# Nanobody mutations at the Imm1 interface

The target is the immunity protein Imm1 from Actinomycetes.

Target sequence: MEASYKHGAGVRLLRGDDDIDSFLAELLGAGPDYRSATIYAVDEAAAEDPSHELVIGVDEATALGAVRYAGDDGEWFSKGEKINPDGVRFTYYGTAHEYPADSEVPLDVVRQALRELLANEGKRPECVTWQAAGD

Starting nanobody, numbered sequentially along the chain: QVQLVESGGGVVQPGRSLRLSCAASGFSSSKLVMGWYRQAPGKQRELVARIIVGSGTINYADSVKGRFTISRDNSKNTMYLQMNSLKPEDTAVYYCAAIALTSSDKLGYYWGQGTQVTVSS

All structures and binding effects described here come from computational prediction, not measurement.

## CDR3 and the target's arginines

The binder's Asp105 forms salt bridges with target Arg111 and Arg115, makes a backbone hydrogen bond to Arg111, and lies near target Asp17. If Asp105Arg were made, would binding suffer?

Yes, predicted binding suffers greatly, and the mutant has no reliable pose. Arginine probably repels the two arginines that aspartate attracts. The starting design remains the parent, the best design so far.

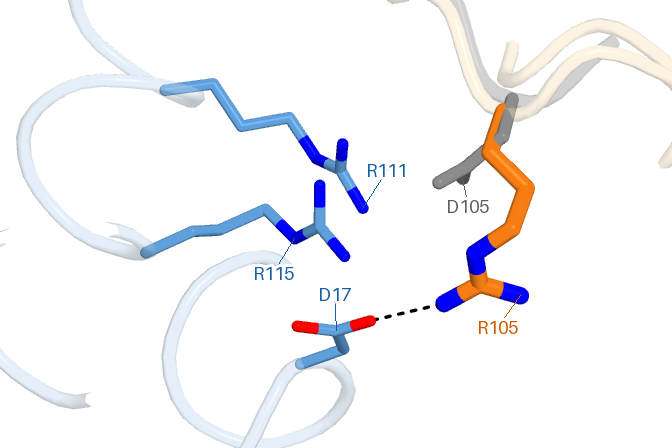
Asp105Arg near target Asp17, Arg111 and Arg115, with the old side chain gray, the new one orange and target residues blue. Dashes in these pictures mark polar contacts in a single prediction; the discussion ignores those that don't recur across predictions.

How would binding shift if the binder took on Asp105Leu, making that salt-bridging position neutral?

It would likely weaken sharply, and the binder cannot be placed with confidence. Leucine brings no charge repulsion, so losing the salt bridges appears costly in itself.

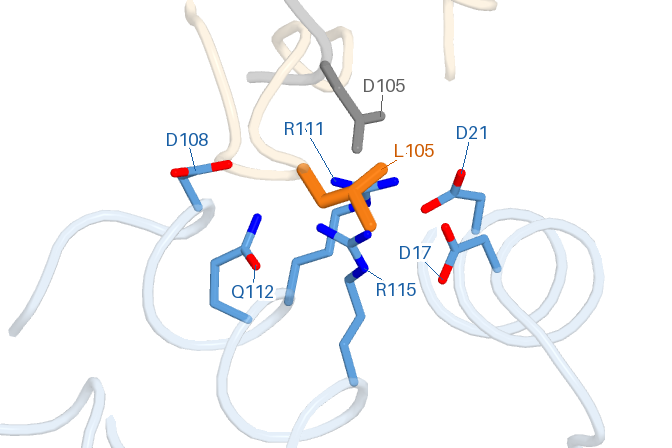
Asp105Leu overlaid on the parent's pose, near target Asp108, Arg111 and Arg115.

Also in CDR3, Tyr109 rests against target Ala61, Thr62 and Ala63. Is the Tyr109Leu mutant a better, worse or equivalent binder?

It is predicted to be better and becomes the parent. Leucine keeps the Thr62 and Ala63 contacts, although the binder's framework Tyr37 loses its hydrogen bond to target Glu60. A smaller nonpolar side chain may sit more easily on these small residues.

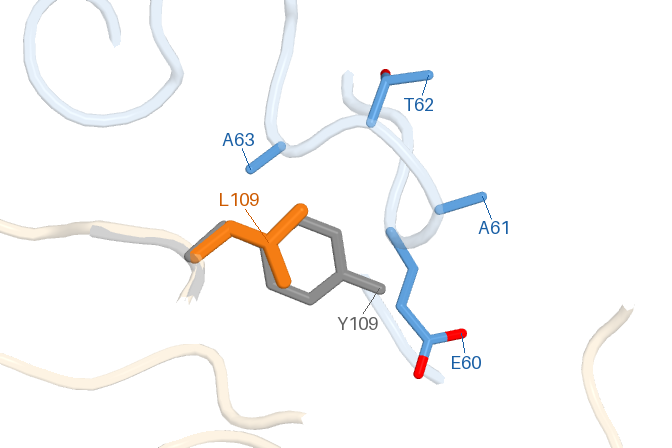
Tyr109Leu beside target Glu60, Ala61, Thr62 and Ala63.

## Nonpolar contacts on the target's helices

Ile52 in CDR2 touches target Ala25 and Gly29. The binder's Leu107, in CDR3, lies against target Leu107, Asp108 and Arg111, with a backbone hydrogen bond to Asp108. Do Ile52Tyr and Leu107Arg together weaken the interaction?

Yes, the modelled interaction is far weaker, with no dependable pose. Both larger side chains may crowd their sites, but this mutant cannot separate their effects.

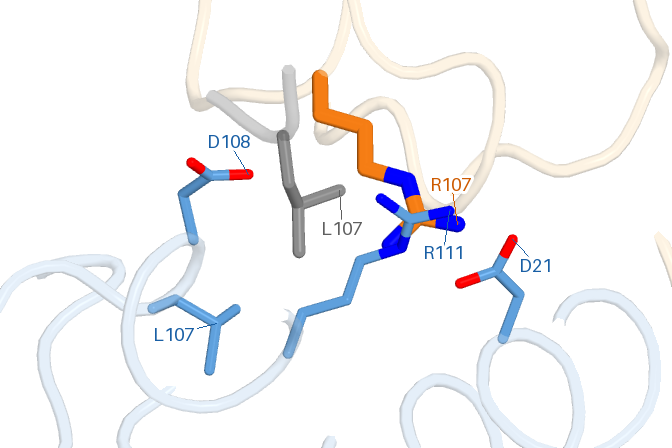
Leu107Arg overlaid on the parent's pose, near target Leu107, Asp108 and Arg111.

Leu32 in CDR1 contacts target Ala25. What is the call on Leu32Pro: keep, cut or indifferent?

Cut; predicted binding worsens greatly and the binder's placement becomes uncertain. Proline has less reach than leucine and may also distort the loop's backbone.

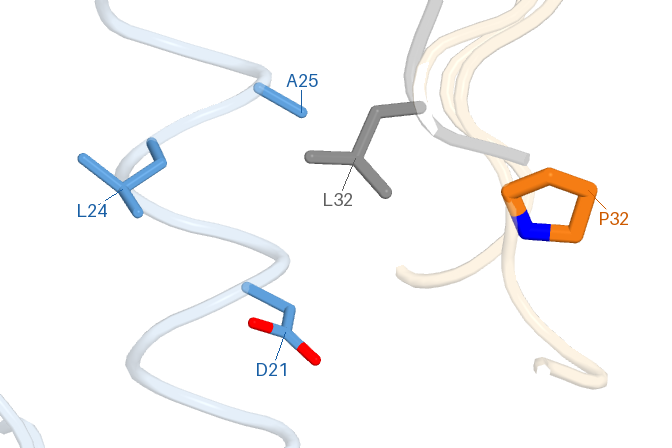
Leu32Pro beside target Asp21, Leu24 and Ala25.

If Leu107Phe replaced the binder leucine that meets target Leu107, Asp108 and Arg111, would binding suffer?

Yes, it is expected to suffer badly, and no convincing pose emerges. Phenylalanine is also nonpolar, which suggests that size and shape matter at this site.

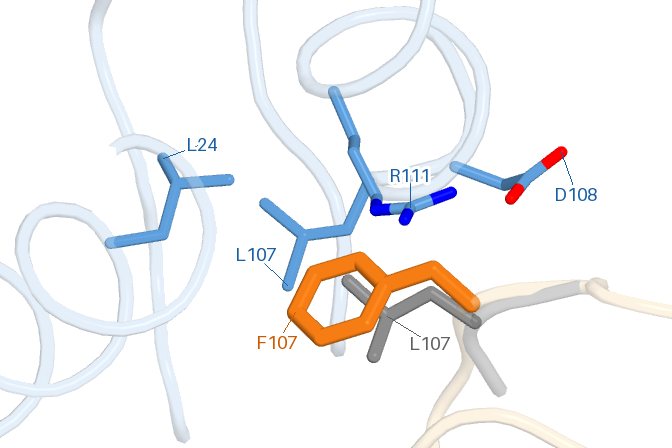
Leu107Phe among target Leu24, Leu107, Asp108 and Arg111.

Ile99 in CDR3 sits against target Leu28 and Glu60. How would binding shift with Ile99Leu?

The prediction is a large loss. Leucine touches target Leu107 instead, while the binder's Val33 loses target Leu28 and its Leu109 loses target Thr62. The isomers are equal in size, so isoleucine's branching near the backbone probably supports the fit.

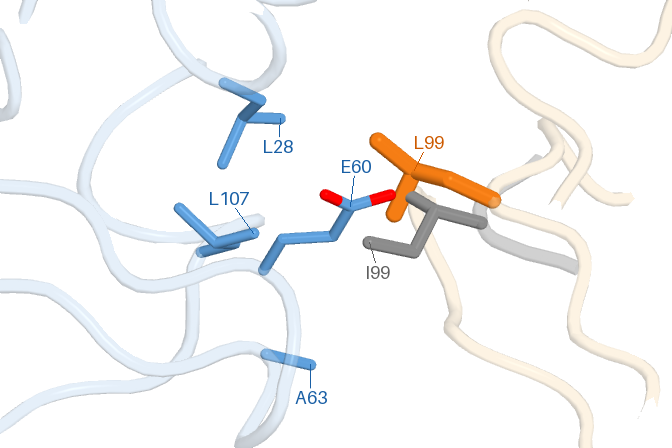
Ile99Leu among target Leu28, Glu60, Ala63 and Leu107.

Val33 in CDR1 touches target Leu28, and Leu101 in CDR3 touches target Arg111. Do Val33Ile and Leu101Val together make a better, worse or equivalent binder?

The computed result is a better binder, and both mutations pass into the parent. Ile33 reaches target Glu60 as well as Leu28, and Val101 still meets Arg111, though the binder's Leu109 loses target Thr62. Isoleucine's extra carbon may fill spare room, but neither mutation can take sole credit.

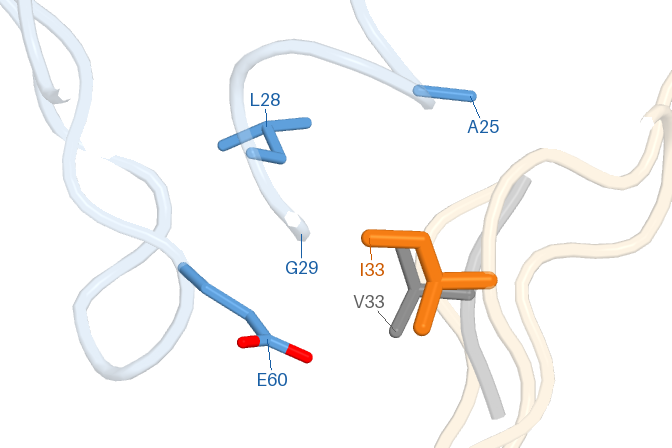
Val33Ile near target Ala25, Leu28, Gly29 and Glu60.

## The salt bridges and CDR2

The binder's Asp105 still pairs with target Arg111 and Arg115. Does Asp105Trp weaken the interaction?

Yes, the predicted interaction weakens severely. Trp105 makes a backbone hydrogen bond to Arg111, but both salt bridges disappear. Aromatic bulk seems a poor substitute for negative charge.

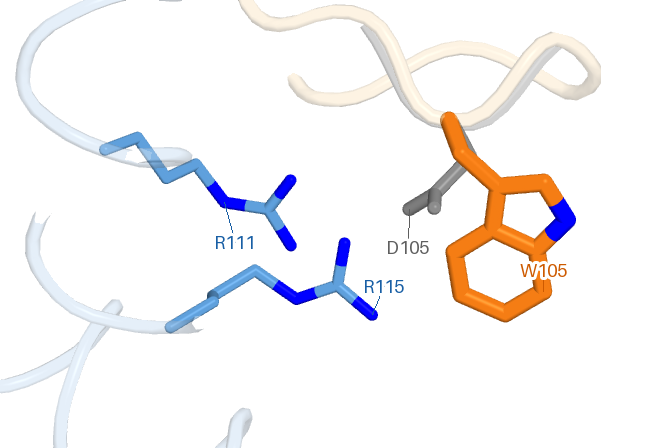
Asp105Trp beside target Arg111 and Arg115.

The binder's Ile52 spans target Ala25 and Gly29. What is the call on Ile52Met: keep, cut or indifferent?

Cut; modelled binding worsens. Methionine retains only the Gly29 contact. Its flexible, unbranched chain probably covers this stretch of helix less snugly than isoleucine.

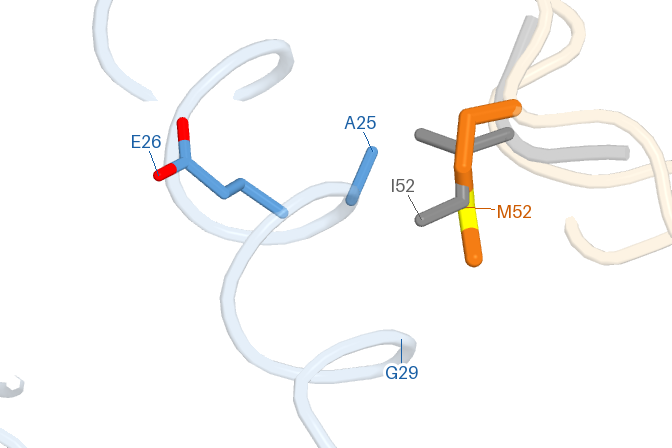
Ile52Met near target Ala25, Glu26 and Gly29.

Gly54 in CDR2 has no consistent contact with the target. If Gly54Pro were made, would binding suffer?

No, binding is predicted to improve, and this mutant becomes the parent. Proline rests on target Ser22 and Ala25. The gain probably comes from that added surface, and perhaps from a stiffer loop.

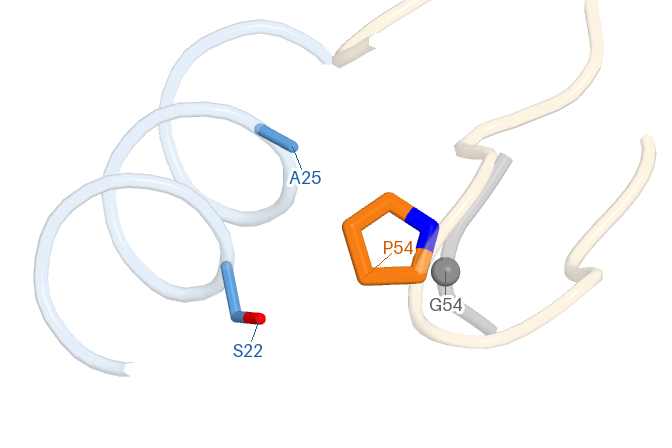
Gly54Pro beside target Ser22 and Ala25.

## The CDR3 and CDR1 surfaces

How would binding shift if Ile99Asn replaced the binder isoleucine lying against target Leu28 and Glu60?

It is expected to weaken. Asparagine only grazes target Leu28, Glu60 and Leu107. A smaller, polar side chain probably cannot reproduce isoleucine's close packing.

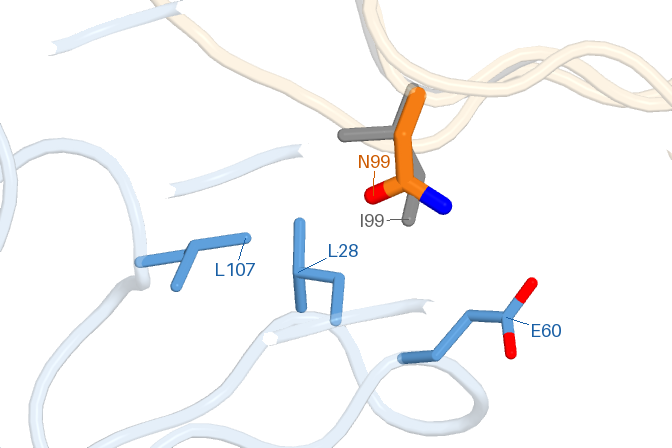
Ile99Asn among target Leu28, Glu60 and Leu107.

With Pro54 now in the parent, its Asp105 continues to bridge target Arg111 and Arg115. Does Asp105Trp in this background give a better, worse or equivalent binder?

The prediction is a far worse binder. Tryptophan merely brushes target Asp108, Arg111 and Gln112, and the binder's Ser30 loses a hydrogen bond to target Asp21. The missing salt bridges are again the likely cause.

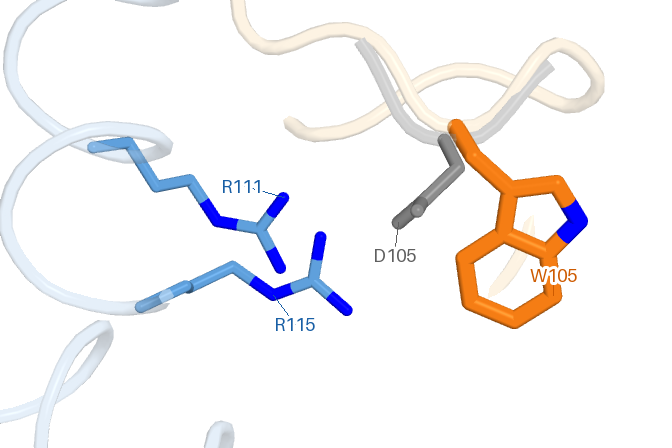
Asp105Trp shown with target Arg111 and Arg115.

The binder's Val101 contacts target Arg111, and its Leu109 contacts target Ala63. Do Val101Trp and Leu109His together weaken the interaction?

Yes, the computed interaction is much weaker. Trp101 lies against target Leu107, Asp108 and Arg111, while His109 touches target Glu60 and hydrogen-bonds to its backbone. In CDR1, Ser29 gains a hydrogen bond to target Asp21, and Lys31 meets target Asp18 and Asp21. However, the binder's Ser30 loses its bond to Asp21, and its Leu32 leaves target Asp21 and Leu24. These distant changes suggest that the binder shifts into a poorer fit, for which either mutation could be responsible.

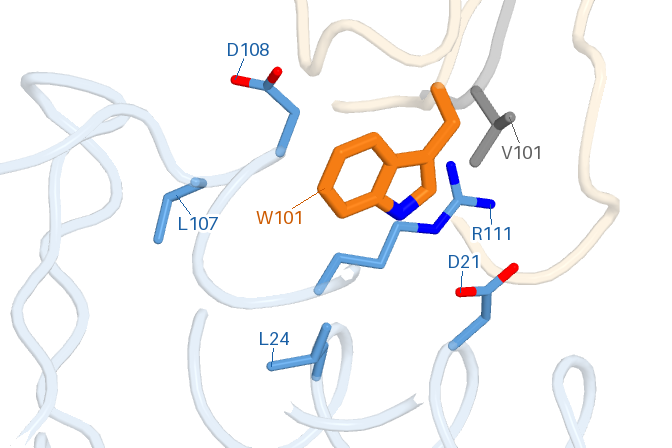
Val101Trp near target Leu107, Asp108 and Arg111.

The parent's Leu32 touches target Asp21, Leu24 and Ala25, while Asn59 in CDR2 just skims target Gly29. What is the call on Leu32Asp with Asn59Asp: keep, cut or indifferent?

Cut; predicted binding worsens. Asp32 hardly reaches Ala25, and Asp59 still only skims Gly29. The binder's Lys31 gains target Asp21 and Ser22, and its Ile33 trades target Glu60 for Ala25. Its Ile52 loses Ala25, and its Ser30 loses the bond to Asp21. Replacing leucine with a negative charge near Asp21 is a plausible cause, though the mutations are not tested separately.

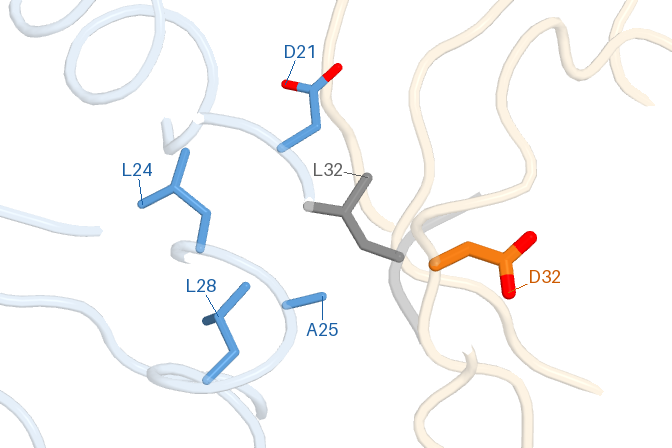
Leu32Asp beside target Asp21, Leu24, Ala25 and Leu28.

The binder's Leu107 retains its contacts with target Leu107, Asp108 and Arg111. If Leu107Arg were made alone, would binding suffer?

Yes, modelled binding suffers heavily, leaving no trustworthy pose even with the binder's Ile52 intact. Although target Asp108 offers an opposite charge, arginine, like phenylalanine, probably fits this site poorly, and Arg111 may repel it.

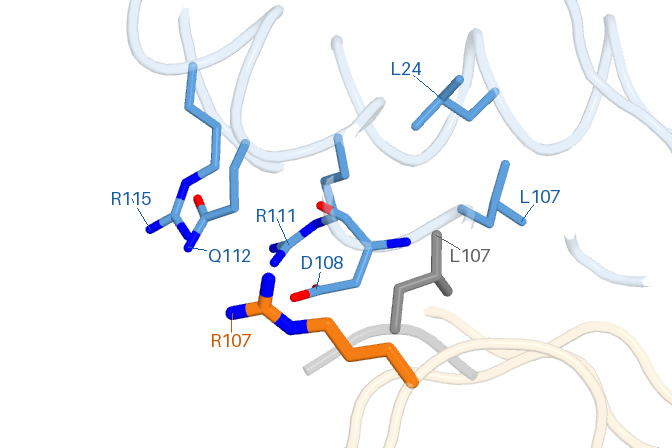
Leu107Arg overlaid on the parent's pose, near target Leu107, Asp108, Arg111 and Arg115.

Ser30 in CDR1 hydrogen-bonds to target Asp21, and the binder's Leu109 rests on target Ala63. Do Ser30His and Leu109Asp together give a better, worse or equivalent binder?

The mutant is predicted to be worse. His30 keeps the hydrogen bond and Asp109 still touches Ala63, while the binder's Leu32 loses target Leu24. The contacts do not clearly explain the result or single out either mutation.

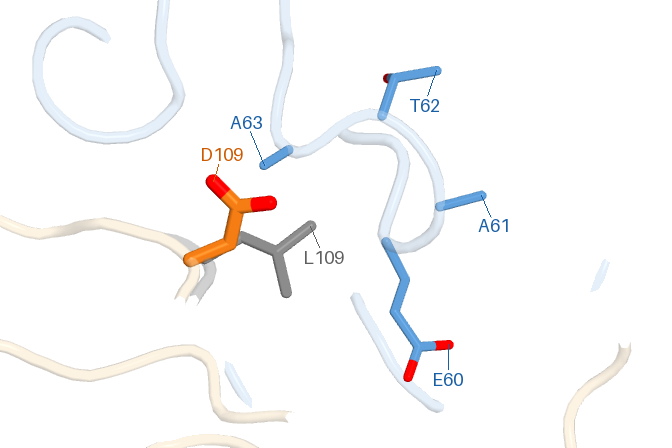
Leu109Asp beside target Glu60, Ala61, Thr62 and Ala63.

## The whole interface

The best design carries Tyr109Leu, Val33Ile, Leu101Val and Gly54Pro. It is predicted to bind far better than the starting nanobody, and its interface is modelled with confidence.

Final sequence: QVQLVESGGGVVQPGRSLRLSCAASGFSSSKLIMGWYRQAPGKQRELVARIIVPSGTINYADSVKGRFTISRDNSKNTMYLQMNSLKPEDTAVYYCAAIAVTSSDKLGLYWGQGTQVTVSS

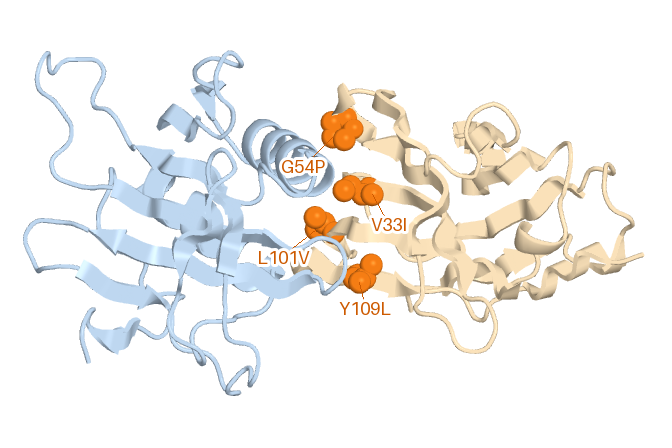
The final complex, with the target pale blue, the binder pale orange and side chains that differ from the start as orange spheres.

Against Imm1, the predictions favor charge pairing combined with closely fitted nonpolar side chains. In CDR3, they favor aspartate at 105 for target Arg111 and Arg115, leucine at 107 for the same helix, and isoleucine at 99 for target Leu28 and Glu60. At binder position 109, leucine is preferred to tyrosine.

Along the target helix from Asp21 to Gly29, they favor the binder's Leu32, Ile52 and Pro54. Its Ile33 and Val101 are supported only as a pair. The binder's Ser30 hydrogen-bonds to target Asp21, its Arg50 forms a salt bridge with target Glu60, and its Lys106 touches target Asp108, but no mutant isolates their contributions.

The predictions argue against removing the negative charge at binder position 105, enlarging 107, putting proline at 32, or making the nonpolar contacts polar. Even conservative mutations such as Ile99Leu and Ile52Met lower predicted binding, so side-chain shape appears to matter alongside hydrophobicity.